# Nanobody design against a probable nicotinate-nucleotide adenylyltransferase

The target is a probable nicotinate-nucleotide adenylyltransferase from a Chloroflexota bacterium.

Target sequence: MTSALVAAPDTAQAPERTTRGPRRIGILGGTFDPPHVGHLWLATMAADAIGLDRVLFMPAAQPPHKRRRGLTRPTDRLVMTRLAIAGDDLFELTAIEMERPGPSYSIDSVDELERTYGTDAQLFLLMAADSLSSIDTWREPDALLARIEWVVGPRPGSPLPDRSLLEDRFGANASRIHLLEGPSLDVSSSDIRRRVAAGHAIRYLVPRGVEEFIAQQGLYRRR

Starting nanobody, numbered sequentially along the chain: QVQLQESGGGLVQAGGSLRLSCAASGRTLSILLMGWFRQAPGKEREFVATVEGILDTTVYADFVKGRFTLSRDNAKNMVYLQMNSLKPEDTAVYYCGATRILFRRLRASNFDYWGQGTQVTVSS

Predicted structure:
Amino acid sequence: MTSALVAAPDTAQAPERTTRGPRRIGILGGTFDPPHVGHLWLATMAADAIGLDRVLFMPAAQPPHKRRRGLTRPTDRLVMTRLAIAGDDLFELTAIEMERPGPSYSIDSVDELERTYGTDAQLFLLMAADSLSSIDTWREPDALLARIEWVVGPRPGSPLPDRSLLEDRFGANASRIHLLEGPSLDVSSSDIRRRVAAGHAIRYLVPRGVEEFIAQQGLYRRR
Amino acid sequence: QVQLQESGGGLVQAGGSLRLSCAASGRTLSILLMGWFRQAPGKEREFVATVEGILDTTVYADFVKGRFTLSRDNAKNMVYLQMNSLKPEDTAVYYCGATRILFRRLRASNFDYWGQGTQVTVSS
């Protein structure tokens, strides 16, 4: 059973939050090749911990930090991401990184999203601990932190840094980095791709609609 | 950027039909929803129908209840609204809208791009 049948929300009003200030929007970038339960859990844990109203999933067209042959077509990654978030009112989706010329950089996406949401929204960049450990390979990470707060979830094999290390690196802006506590899931897209290539099950590592799409399109199979 | 151009509006008698068209041009790959809103004088823009580009599914406002059919032609970046059994209450300016975000709620304020609008007038 796929959850793809609910493509757009109806026009009914959702309950409004009356006890908070501006809308709080998490941004989860990634290749999503495929999206998996680890991505969904990070988004959920962040929303619970810091009171996000929505989490916007933002698939990248060309990741600037990784070289990988056989990157799945952007349209397939969009479909998989759409399927992964289907049926959950917390999650939204954008393709803004997929039409931008050249490599996708987070600060460019923040500029675009600030224009879209306006001054009535506060944006938070969500990432796993391994992304934080490699943050100096990103374009202008200090400028990015000045523009958008970061929310960092735990990841097996990538310890979260001590607060003092963040203060040494980022100075006063270290207070804009939120370190989450909670369970971490040892699930990765590369392991899922390897399991499919080897003819192994991926049931429950991805939502059912994503699993079905992978099978239907023959993604990740050894050729 | 994205530009939207509506066509097909006009004057029609109650019970009649019109077909609205919306052409999208520019950087259209990032558009996730396209659709139609309408605005009568003194009222806010209200949702009529949308189609999601990723899964190709449509959503209709309750008040159209089978009278309108939304379709799209991806090769031409076109969205069409076939409006049948028109009523005087359908008189409004119809706007094509598009957004790069697949929002949970369909509000006019959530759409990034708008056309200029096309007038539909249904006489009794």

All structures and outcomes here come from prediction, not measurement, and real binding may differ.

## The CDR loops and the target's glutamates

Trial 1 makes T57->I/F103->H, and computed binding goes up. In CDR2, T57 has no lasting contact, whereas isoleucine lies against the target's N-terminal M1, L5 and V6. In CDR3, F103 only grazes target E92 and Y117, while histidine hydrogen-bonds to E92. Each new side chain seems to suit its surroundings, one nonpolar and one acidic, so either may contribute. This design becomes the baseline.

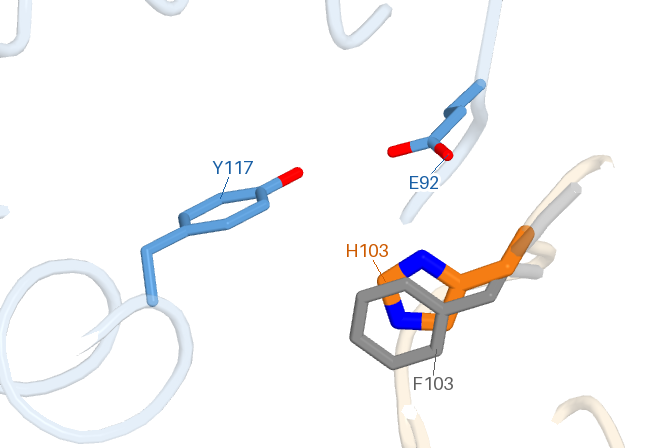
Binder F103->H beside target E92 and Y117, with the old side chain gray, the new one orange and target residues blue. The close-ups each come from a single predicted structure, whose polar contacts are dashed; the description keeps to bonds found in a majority of the models.

Trial 2, R100->E/R107->I in CDR3, is expected to hurt. Binder R100 forms a salt bridge with target E112 and rests on I96. Glutamate keeps the backbone hydrogen bond to target T94 but sets acid against acid at E112. Isoleucine at 107 gives up a salt bridge with target D10 and just brushes A12. Lost charge pairing is a likely cause, and the baseline stands.

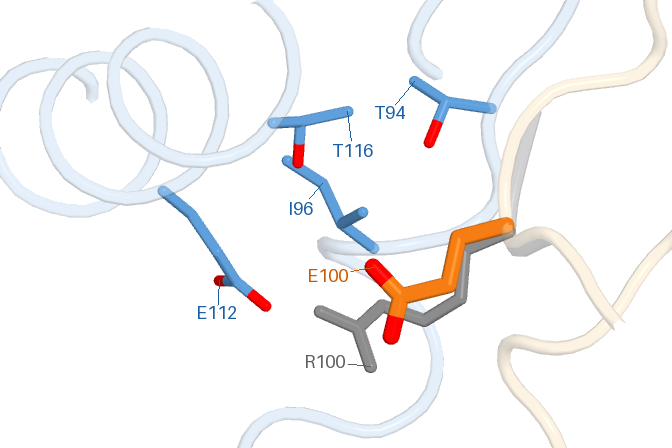
Binder R100->E with target T94, I96, E112 and T116.

With T58->V/R100->W in trial 3, computed binding goes down. Binder position 58 stays off the target either way. Tryptophan spreads over target I96, E99 and E112 and adds a backbone hydrogen bond to A95, but it cannot form the salt bridge. Binder H103 also loses its hydrogen bond to target E92. Bulk appears a poor substitute for charge here.

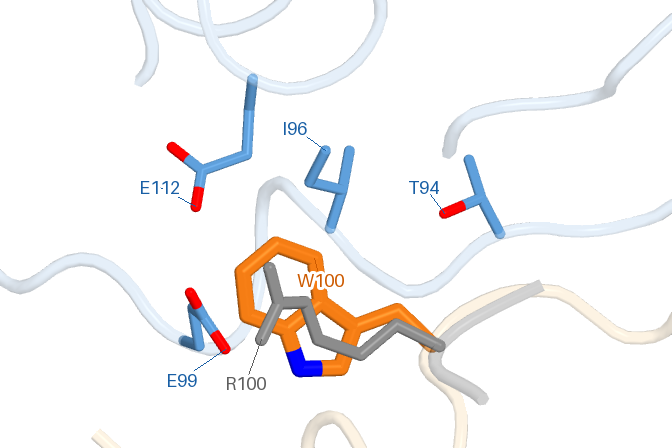
Binder R100->W with target T94, I96, E99 and E112.

Trial 4 puts R27->I/S30->T into CDR1, and computed binding holds about level. Binder R27 forms salt bridges with target E99 and E112 but also sits near the target's own R100, so isoleucine removes attraction and repulsion together. T30 touches target A95, I96 and E99 without serine's hydrogen bonds to E99, though binder T28 gains one. These changes may cancel, and the baseline is kept.

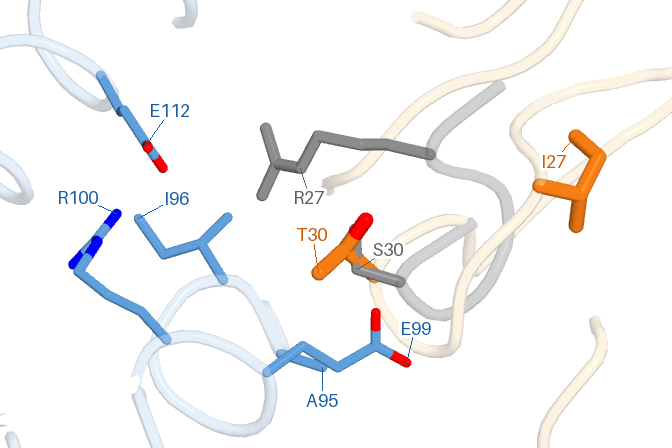
Binder S30->T and R27->I with target A95, I96, E99, R100 and E112.

## Around the target's R82 helix

Trial 5 tries L55->Y/R100->Q, which is expected to hurt badly. The variant cannot be placed reliably on the target, so its contacts are unknown. In the baseline, CDR2's L55 leans on target R82 and binder R100 pairs with target E112. The larger ring, the missing charge or both could be responsible.

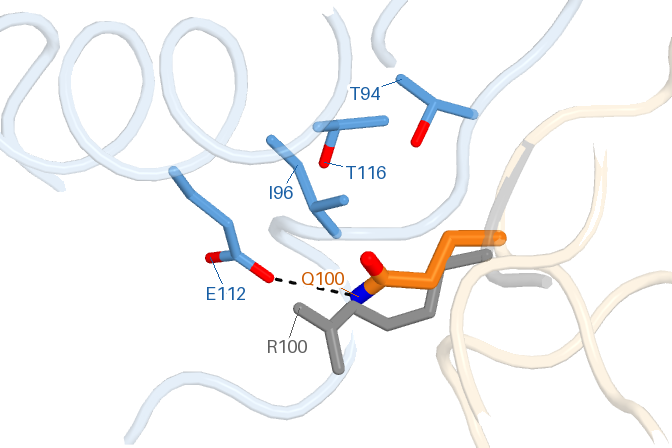
Binder R100->Q with target T94, I96, E112 and T116.

In trial 6, L32->R/R107->Q sends computed binding sharply down. Again no trustworthy complex emerges. CDR1's L32 normally lies against target L93 and T94, a largely nonpolar spot that may not accommodate a long, charged side chain. Glutamine at 107 also lacks the charge to pair with target D10.

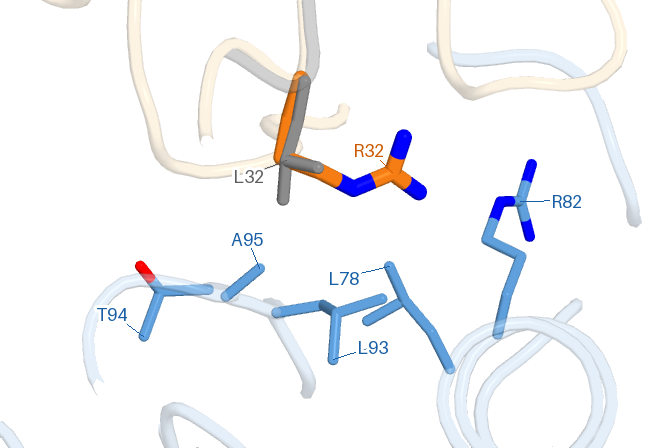
Binder L32->R, overlaid on the baseline's pose, with target L78, R82, L93, T94 and A95.

Trial 7 combines L55->K/L106->F, and computed binding goes down steeply. Lysine touches target R82 and L83, bringing a positive charge close to an arginine. CDR3's L106 lies along target A7, A8 and P9, with a backbone hydrogen bond to A8, and phenylalanine keeps none of this. The nanobody also settles in a different position, suggesting a disturbance beyond the mutated sites.

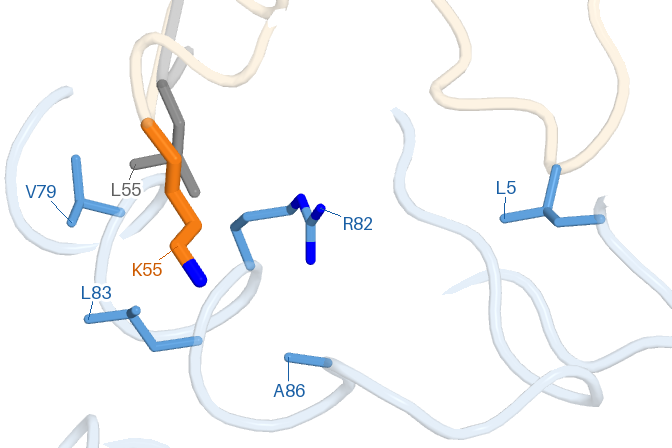
Binder L55->K with target L5, V79, R82, L83 and A86.

E52->D/R107->I, in trial 8, is expected to hurt. CDR2's E52 both pairs with target R82 and lies against it; the shorter aspartate keeps only the salt bridge. I107 loses target D10, and framework F47 leaves target P9, as in trial 2. A looser hold on the N-terminal segment may therefore contribute to both results.

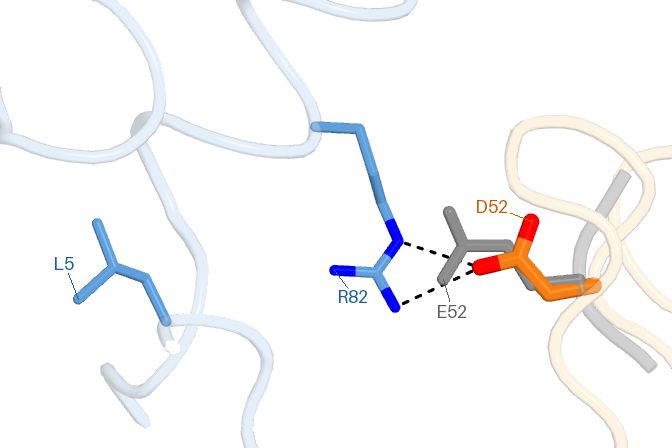
Binder E52->D with target L5 and R82.

For trial 9 the mutations are R27->Y/I54->R, and computed binding goes far down. Binder I54 nestles among target L78, V79, R82 and L93, whereas arginine reaches only V79. Y27 merely skims target E99 and P101, and CDR1 loses backbone hydrogen bonds to E99. Since trial 4 tolerates the loss of R27, the likelier cause is a charge forced into the hydrophobic site at 54.

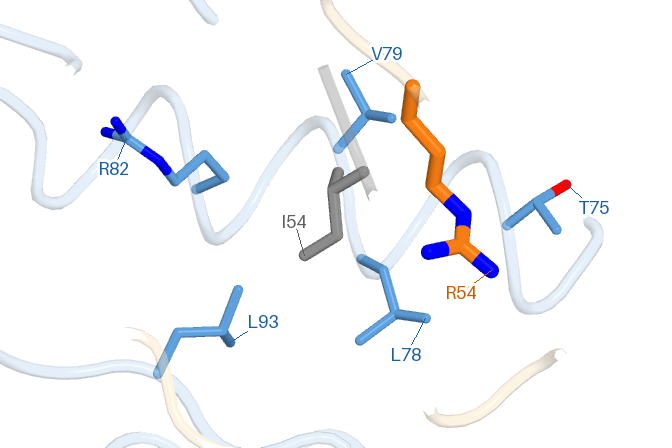
Binder I54->R with target T75, L78, V79, R82 and L93.

Trial 10, L55->T/L106->A, is expected to hurt greatly. Threonine still touches target R82, but alanine gives up the whole contact with target A7 to P9, and binder R27 loses its salt bridges. With trial 7, this suggests that leucine fits at 106 better than a larger or smaller group, although both trials also change binder L55.

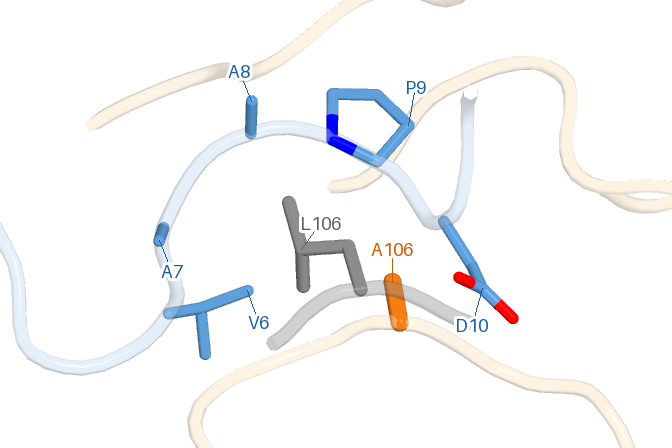
Binder L106->A with target V6, A7, A8, P9 and D10.

Computed binding goes down in trial 11, with I54->V/L102->V. Binder V54 keeps target L78, V79 and R82 but no longer reaches L93. CDR3's V102 retains leucine's contacts with target R82 and L93, including the backbone hydrogen bond to L93. The contacts change too little to explain much, though shortening both side chains may leave this shared patch underfilled.

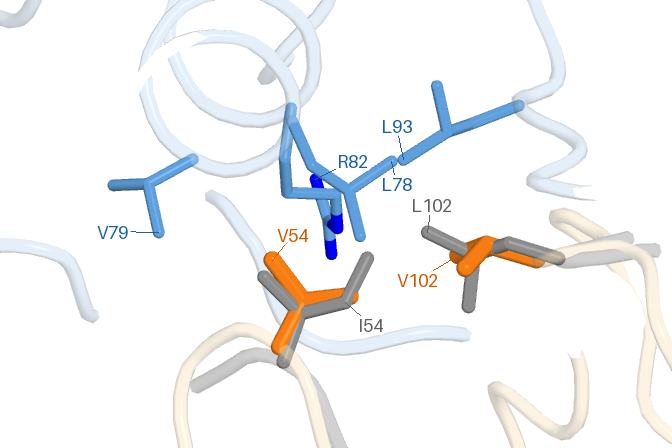
Binder I54->V and L102->V with target L78, V79, R82 and L93.

Trial 12 pairs L55->F/R100->E, and computed binding goes down heavily. Phenylalanine extends over target V79, R82 and L83, but binder E100 again faces target E112, and binder R27 and S30 lose polar bonds to target E99. The drop exceeds that of trial 2, which shares R100->E, so the ring may be a burden despite its wider contact.

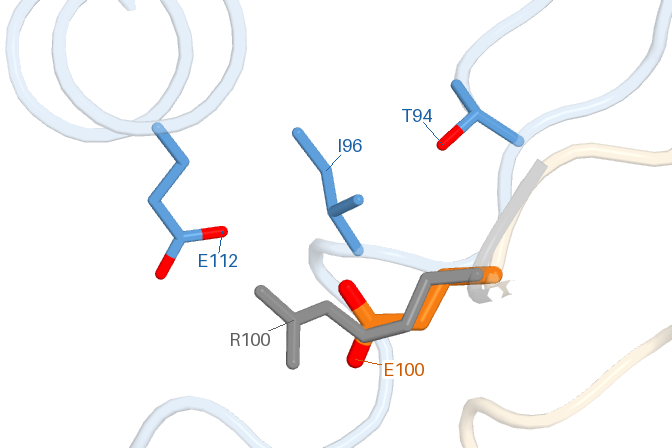
Binder R100->E with target T94, I96 and E112.

## CDR3 between the target's D89 loop and T116

Trial 13 makes R100->K/R104->N, which is expected to help. Lysine preserves the contacts with target T94 and I96 and forms salt bridges with both E99 and E112. Binder R104 pairs with target D89 but also lies near the like charge of target R82. Asparagine sheds that repulsion along with the salt bridge, and makes hydrogen bonds involving the backbone at target D89 and E92. Better charge placement at either site could explain the gain. Both mutations enter the baseline.

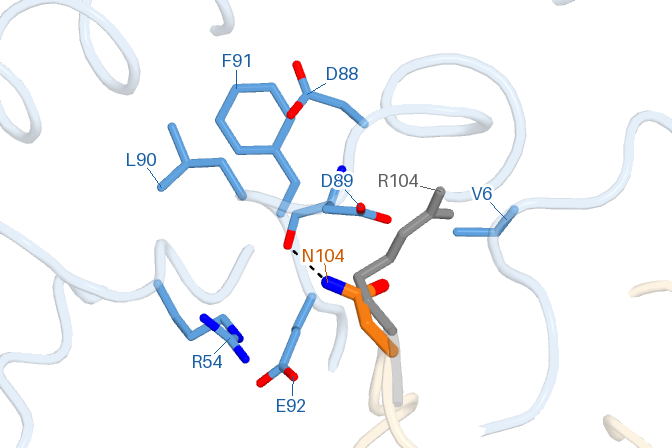
Binder R104->N with target R54, D88, D89, F91 and E92.

With I57->F/K100->Y in trial 14, computed binding goes down by a wide margin. Phenylalanine moves from isoleucine's partner, target L5, to V6, A7 and A8. Tyrosine keeps target T94 and I96 but forfeits the salt bridges, and binder R27 pairs with target E112 instead. As in trial 3, an aromatic ring at 100 seems unable to replace a positive charge, though F57 may share the blame.

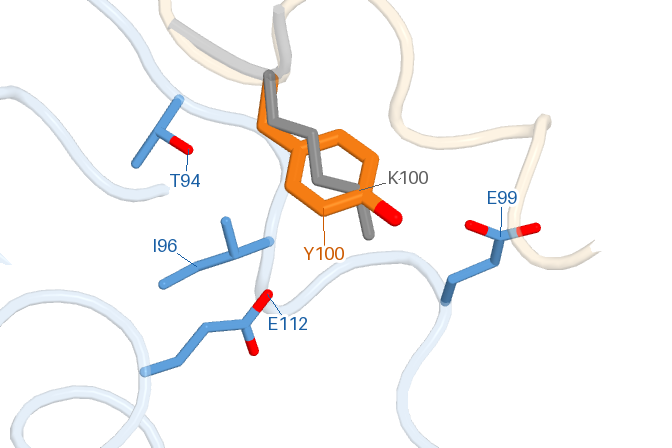
Binder K100->Y with target T94, I96, E99 and E112.

Trial 15 introduces L32->E/N104->D and is expected to hurt. Glutamate trades leucine's fit against target L93, T94 and A95 for a hydrogen bond to the A95 backbone. Aspartate loses asparagine's hydrogen bonds and puts a negative charge beside target D89. The nanobody shifts on the target, plausibly because both acids are poorly matched to their sites.

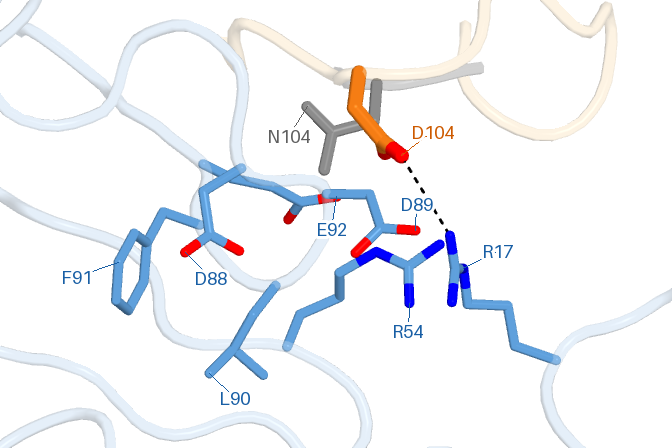
Binder N104->D with target R54, D88, D89 and E92.

I101->L/R107->D, in trial 16, leaves computed binding essentially unchanged. Leucine widens CDR3's contact from target Y117 to L56 and T116 as well, while aspartate makes no lasting contact. In this baseline, binder R107 touches target E16 and has no salt bridge with D10, which may be why replacing it appears to cost little. The binding position moves, binder H103 loses its hydrogen bond to target E92, and neither mutation is kept.

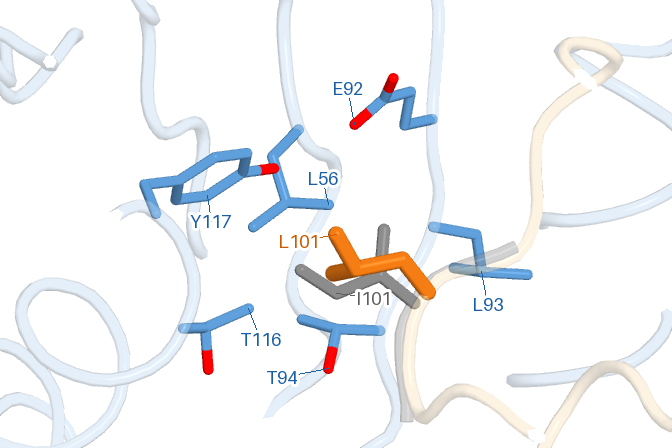
Binder I101->L with target L56, E92, T94, T116 and Y117.

Trial 17 makes I54->V/D112->Q, and computed binding goes up. Binder V54 again keeps target L78, V79 and R82 while losing L93. In CDR3, D112 hardly reaches target T116, whereas the longer, neutral glutamine rests against it and forms a hydrogen bond. Binder H103 also gains a hydrogen bond to target R54. Because I54->V also appears in the drop of trial 11, glutamine is the likelier source of the gain, though neither is tested alone. Both are carried forward.

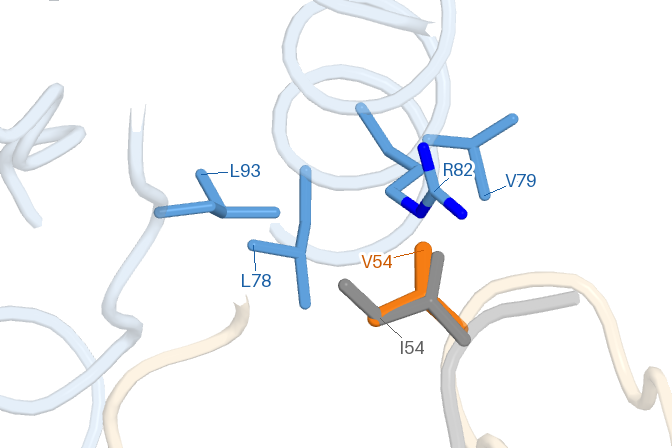
Binder I54->V with target L78, V79, R82 and L93.

## The interface as a whole

The best design is that of trial 17, carrying I54->V/T57->I/R100->K/F103->H/R104->N/D112->Q. Its computed binding is far above that of the start, and its interface is predicted with confidence.

Final sequence: QVQLQESGGGLVQAGGSLRLSCAASGRTLSILLMGWFRQAPGKEREFVATVEGVLDITVYADFVKGRFTLSRDNAKNMVYLQMNSLKPEDTAVYYCGATKILHNRLRASNFQYWGQGTQVTVSS

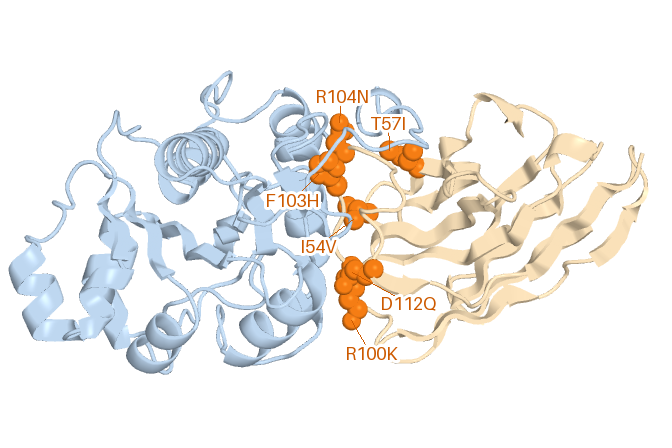
The final complex, with the target pale blue, the binder pale orange and side chains that differ from the start as orange spheres.

Since mutations come in pairs, preferences at single positions are inferences. Most consistently, the predictions favor a positive charge at binder position 100, facing target E99 and E112. Lysine or arginine serves, while every variant with an acidic, amide or aromatic side chain there lowers computed binding.

Around target L78, V79, R82 and L93, they favor aliphatic side chains: leucine at binder 32, 55 and 102, and isoleucine or valine at 54, with binder E52 pairing with target R82. Charges at 32 or 54 are best avoided, as is replacing L55, which accompanies a large predicted loss every time. Along the target's N-terminal segment, binder I57 supplies nonpolar contact. L106 is also worth retaining, although it has no steady contact in the final model.

At the polar edge, the predictions favor hydrogen-bonding side chains: binder H103 near target R54 and E92, N104 at target D89, and Q112 at target T116. Binder 27, 30, 101 and 107 show some tolerance of change. Above all, the predictions argue against placing an acid opposite target D89 or E112.